The target is a bacterial TfoX N-terminal domain-containing protein.

Target sequence: MGHQDFAAIVLDRLLPLGEVGARAMFGCRGLYCDGTFFGIVQGERLYLKTDPATRPAYERRGMGPFRPNARQTIASFYEVPADVLTRDDELLAWAHAAVAAQRRLKAAGHRRARQSRPGEVDAER

Starting nanobody, numbered sequentially along the chain: QVQLVESGGGLVQVGGSLRLSCVVSGSDVDIAFIGWYRQAPGKRREMVADILSTGSTKYAGSVKGRFTISRDNAKKTSYLQMNNVKPEDTGVYYCRLLAPETYWGQGTQVTVSS

All structures and binding changes here are computed predictions rather than measurements.

Does p.Ala32Asn enhance binding to the target? No, it reduces predicted binding. The binder's Ala32, in CDR1, rests against target Ala93 and His96. With the larger, polar asparagine, no reliable pose emerges, which suggests a snug spot suited to a methyl group.

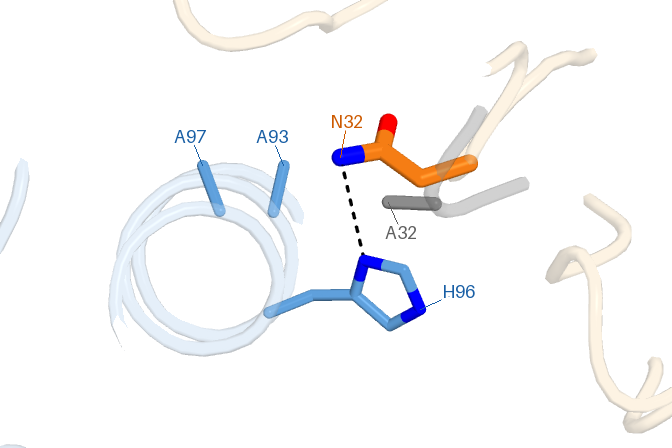
The p.Ala32Asn edit near target Ala93, His96 and Ala97, with the old side chain gray, the new one orange and target residues blue. In every panel, a dashed line is a polar contact in that particular model; the text follows the consensus of the predictions, so the two can differ.

Does p.Asp30Glu + p.Ala32Lys compromise binding relative to the current lead? Yes, predicted binding falls sharply. In the starting design, CDR1's Asp30 forms a salt bridge with target Arg104. Glutamate keeps that charge, while lysine adds length and charge at position 32. The variant cannot be placed confidently, and neither edit can be blamed alone.

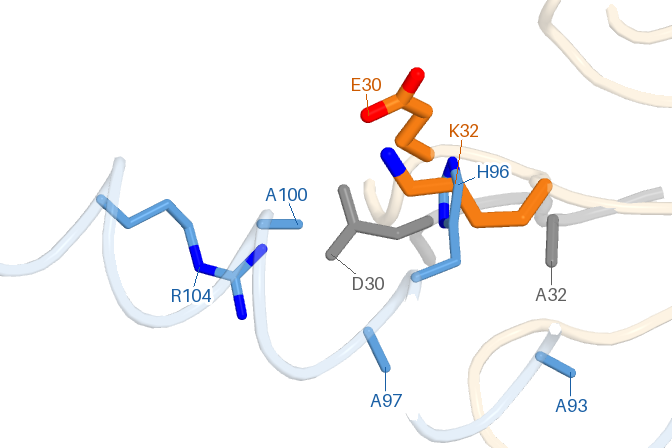
The p.Asp30Glu + p.Ala32Lys variant overlaid on the earlier pose, near target Ala93, His96 and Arg104.

If the binder carried p.Asp30Arg + p.Ala32Leu, would binding get stronger? No, it is predicted to weaken greatly, again without a trustworthy pose. Arginine could repel target Arg104, and leucine could crowd target Ala93 and His96.

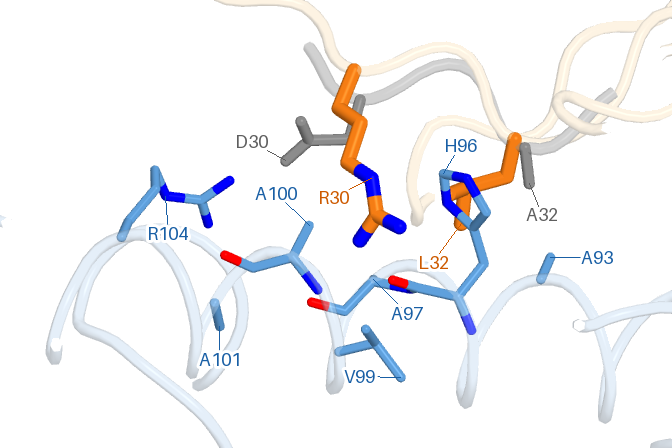
The p.Asp30Arg + p.Ala32Leu variant overlaid on the earlier pose, near target Ala93, His96 and Arg104.

Does p.Phe33Leu show enhanced affinity over the current lead? Yes, predicted affinity rises, and the edit is kept. Both side chains at this CDR1 position lie against target Asp89. The smaller leucine may let the binder settle better, since its Thr54 gains a hydrogen bond to the backbone of target Pro16.

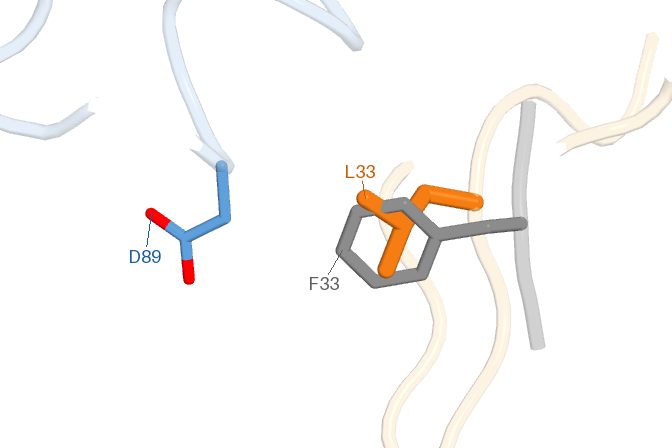
The p.Phe33Leu edit beside target Asp89.

Can p.Leu52Phe be regarded as beneficial for engaging the target? No, it is predicted to be detrimental. In CDR2, Leu52 touches target Pro16 and Leu92. Phenylalanine keeps the latter and reaches target Leu17 and His96, but leaves Pro16. The ring may fit this hydrophobic patch less comfortably.

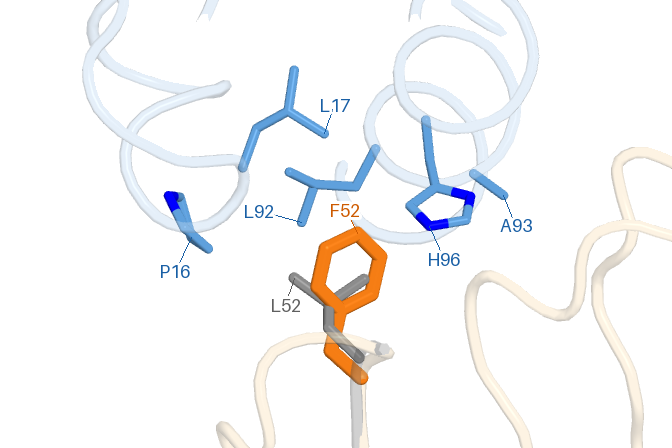
The p.Leu52Phe edit among target Pro16, Leu17, Leu92 and His96.

Does p.Pro100Leu enhance binding? Yes, predicted binding improves greatly, making this the current lead. CDR3's Pro100 lay against target Trp94 and Ala97, with a backbone hydrogen bond to Trp94. Leucine gives up that bond but keeps both neighbors and reaches target Thr54 and Ala57, probably filling a hydrophobic hollow between helices. The binder's Asp30 also gains packing and a hydrogen bond with target Ala97, although its Leu98 and Glu101 lose some packing.

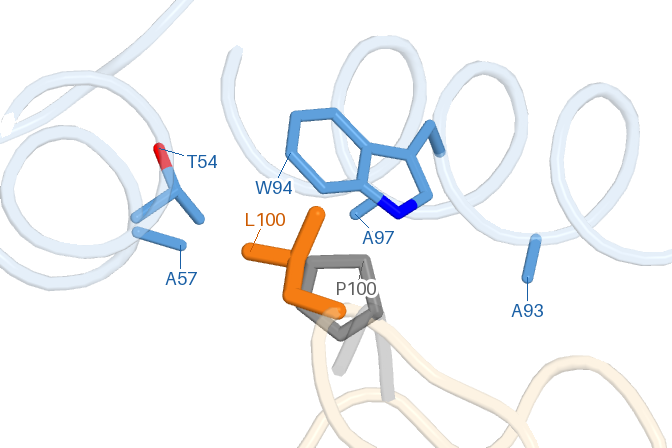
The p.Pro100Leu edit among target Thr54, Ala57, Trp94 and Ala97.

Does p.Asp30Gly + p.Leu98Phe compromise binding? Yes, severely, according to the prediction. The binder's Asp30 now hydrogen-bonds to target His96 and the backbone of Ala97, whereas glycine makes no lasting contact. In CDR3, Leu98 touches target Asp89 and Glu90, but phenylalanine retains only Asp89. The salt bridge from binder Arg96 to target Asp89 also disappears. Either edit could be responsible.

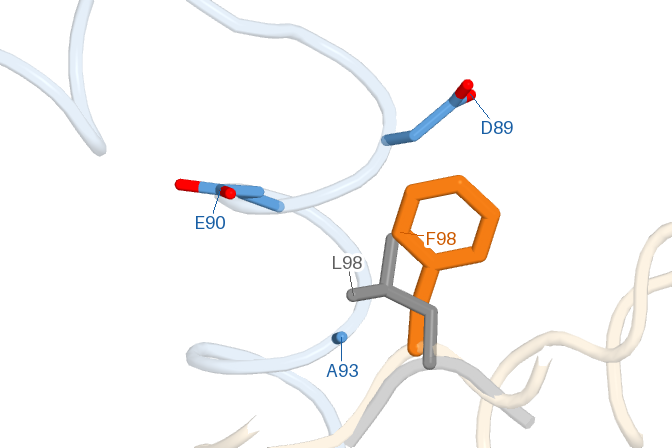
The p.Leu98Phe edit near target Asp89, Glu90 and Ala93.

If the current lead carried p.Leu52Phe, would binding get stronger? No, it is again expected to weaken. This time phenylalanine keeps leucine's contacts with target Pro16 and Leu17 and adds Leu92 and His96, but binder Thr54 loses touch with target Leu17. Leaving Pro16 therefore cannot explain both results, and excess bulk seems likelier.

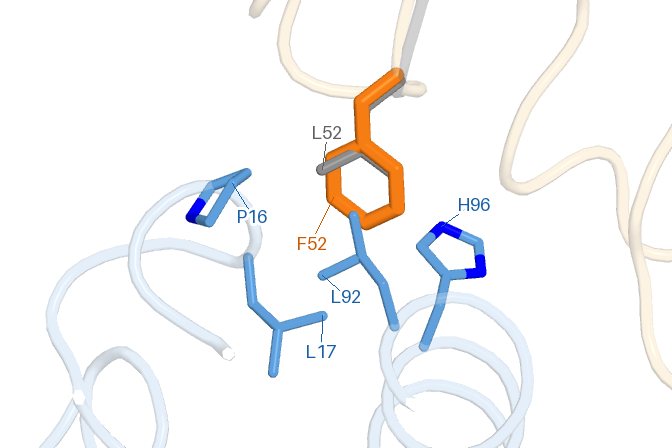
The p.Leu52Phe edit on the current lead, among target Pro16, Leu17, Leu92 and His96.

Does p.Glu101Asp show enhanced affinity? No, predicted affinity is comparable, and glutamate stays. Both acids at this CDR3 position form a salt bridge with target Arg60, so side-chain length seems to matter little.

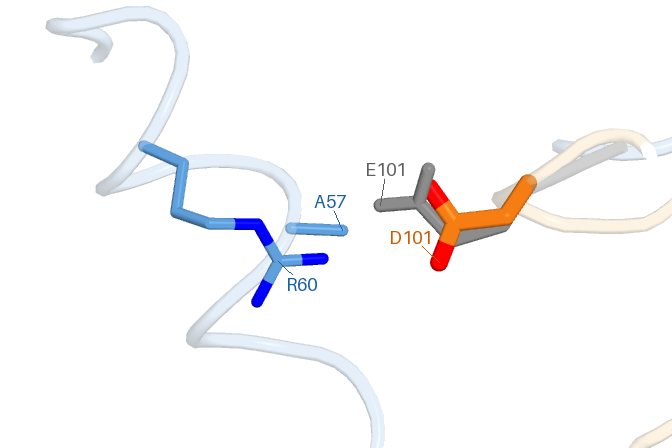
The p.Glu101Asp edit near target Ala57 and Arg60.

Can p.Thr54Phe be regarded as beneficial? No, it is predicted to be highly detrimental. The binder's Thr54, in CDR2, hydrogen-bonds to the backbone of target Pro16 and leans on target Leu17. Phenylalanine touches target Leu17 and His96 but has no hydroxyl, and the added surface apparently cannot replace the lost bond.

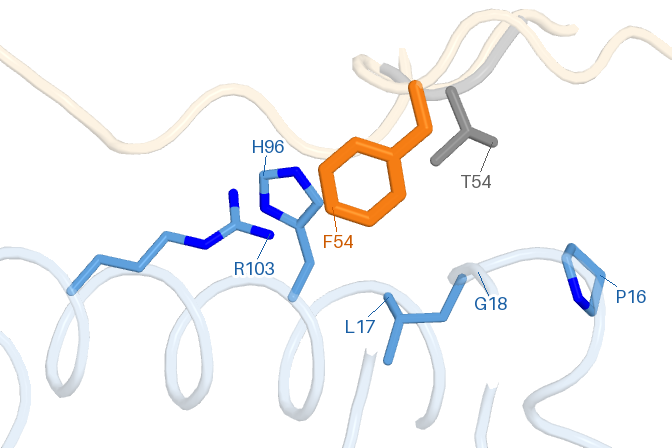
The p.Thr54Phe edit near target Pro16, Leu17 and His96.

Does p.Ser53Leu enhance binding? No, it greatly reduces predicted binding. CDR2's Ser53 hydrogen-bonds to target His96, while leucine can only lie against it. The binder's Asp30 also trades its hydrogen bonds to target His96 and Ala97 for a salt bridge with Arg104. A small polar residue appears to hold this network together.

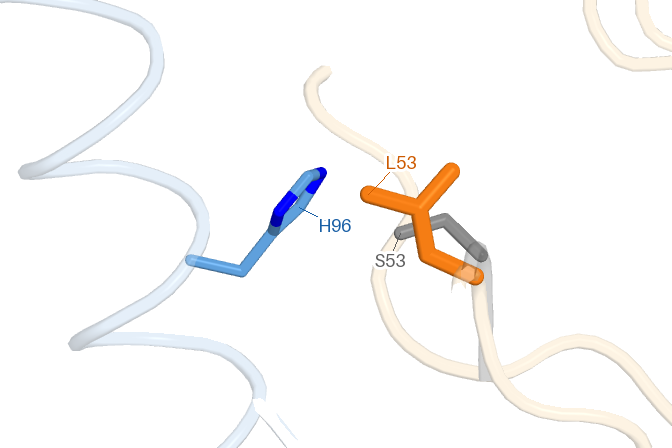
The p.Ser53Leu edit beside target His96.

Does p.Thr54Gly compromise binding? Yes, predicted binding drops. Glycine loses both the hydrogen bond to target Pro16 and the packing on target Leu17, and binder Asp30 loses its bond to target Ala97. The drop is smaller than with phenylalanine, suggesting that bulk here adds a penalty beyond the missing hydroxyl.

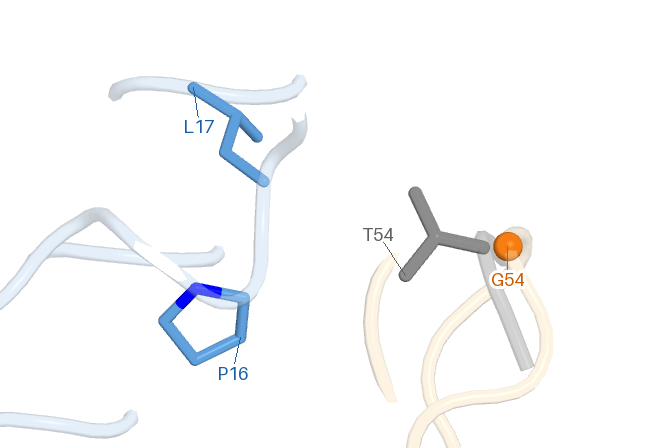
The p.Thr54Gly edit near target Pro16 and Leu17.

If the binder carried p.Ala99Lys + p.Leu100Val, would binding get stronger? No, it is expected to become much weaker. CDR3 position 99 only grazes target Ala93 and Trp94 with either side chain. The shorter valine at 100 keeps leucine's other contacts but misses target Ala97, as does binder Asp30 now. An underfilled hollow is plausible, though lysine may contribute.

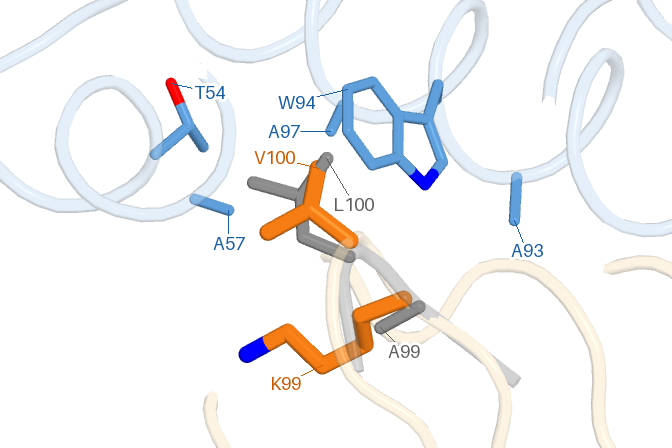
The p.Ala99Lys + p.Leu100Val edits near target Thr54, Ala57, Ala93, Trp94 and Ala97.

Does p.Leu33Ile show enhanced affinity? No, the predicted affinity is about the same, so leucine stays. Both isomers rest against target Asp89, and although binder Thr54 slips off target Leu17, either shape seems acceptable.

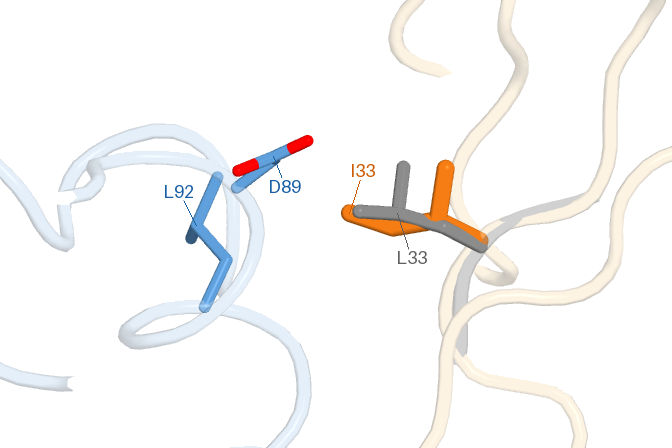
The p.Leu33Ile edit near target Asp89 and Leu92.

Can p.Ile31Val + p.Ser56Arg be regarded as beneficial? Yes, predicted binding improves, and both edits are carried forward. CDR1 position 31 just brushes target His96 before and after. In CDR2, Ser56 hardly reached target Pro16, whereas arginine lies against it and forms a salt bridge with target Asp89. The binder's Lys58 also pairs with that aspartate as its Arg96 lets go, and its Asp50 comes close, a potential repulsion. Arginine is the likelier contributor, but it is not tested alone.

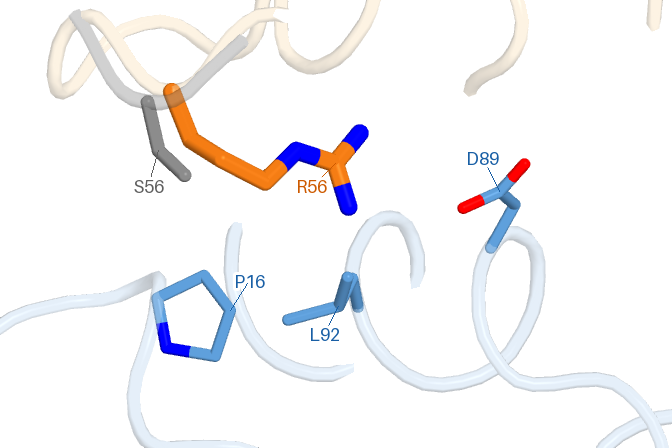
The p.Ser56Arg edit near target Pro16, Asp89 and Leu92.

Does p.Lys58Arg enhance binding? No, predicted binding is much weaker. Either residue at this CDR2 position pairs with target Asp89, and binder Arg96 even regains its bridge there. However, binder Asp30 leaves target His96 and loses its bond to Ala97, turning to Arg104. The larger charged group may shift the binder, so an apparently conservative edit disturbs another loop.

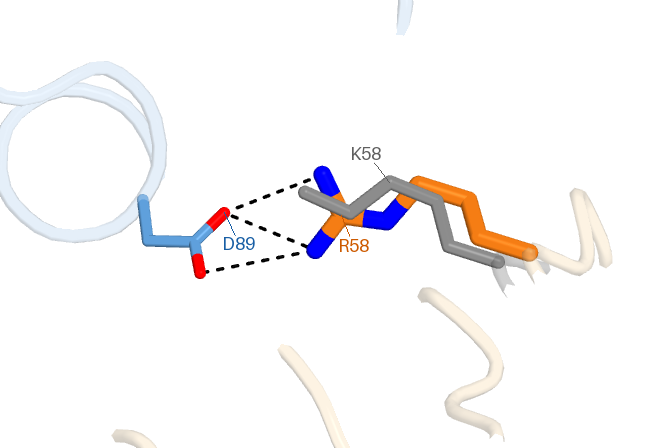
The p.Lys58Arg edit beside target Asp89.

Does p.Thr54Ile + p.Arg56Tyr compromise binding? Yes, the predicted loss is large. Isoleucine keeps threonine's contact with target Leu17 but loses the hydrogen bond to target Pro16. Tyrosine still lies against Pro16 but cannot form arginine's salt bridge with target Asp89, and binder Lys58 loses its bridge too as binder Arg96 returns. Packing alone seems insufficient, though the two edits' effects cannot be separated.

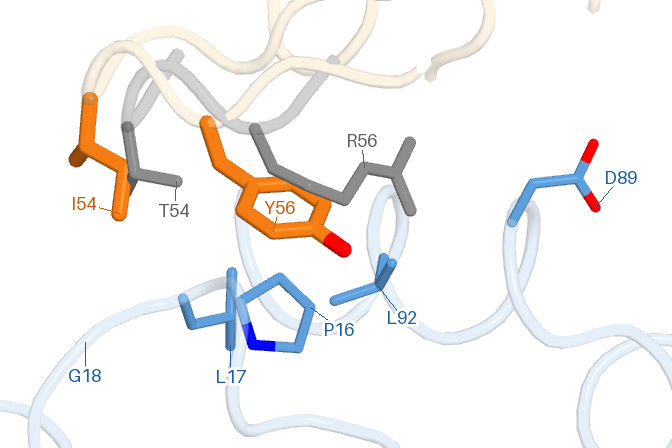
The p.Thr54Ile + p.Arg56Tyr edits near target Pro16, Leu17 and Asp89.

The best design overall carries p.Ile31Val + p.Phe33Leu + p.Ser56Arg + p.Pro100Leu. It has a confidently modelled interface and is predicted to bind far better than the starting nanobody.

Final sequence: QVQLVESGGGLVQVGGSLRLSCVVSGSDVDVALIGWYRQAPGKRREMVADILSTGRTKYAGSVKGRFTISRDNAKKTSYLQMNNVKPEDTGVYYCRLLALETYWGQGTQVTVSS

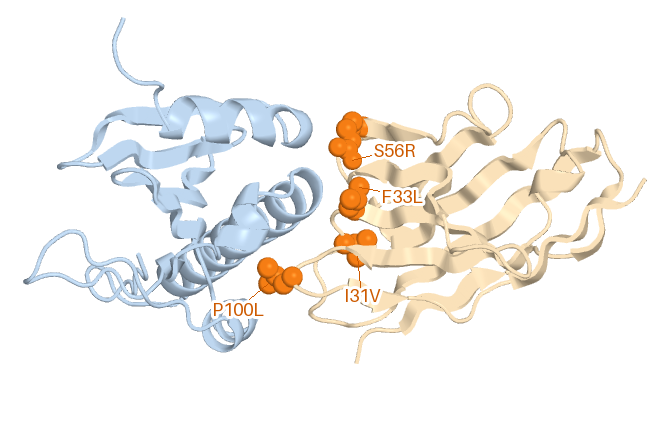
The final complex, with the target pale blue, the binder pale orange and the changed side chains as orange spheres.

Against this largely helical surface, the predictions favor aliphatic side chains of the right size: leucine at binder position 100, against target Trp94 and Ala97, leucine at 52, and leucine or isoleucine at 33. They favor a small residue at binder position 32, and hydrogen bonds from binder Asp30 and Ser53 around target His96 and from binder Thr54 to the backbone of target Pro16. Charge is best matched with binder Arg56 and Lys58 facing target Asp89, and either acid at binder position 101 facing target Arg60.

The predictions argue against enlarging binder position 32, placing aromatic rings at 33, 52 or 54, removing the hydroxyls at 53 and 54, and swapping lysine for arginine at 58. Extra packing or another salt bridge offers little when it costs the hydrogen bonds around target His96 and Pro16.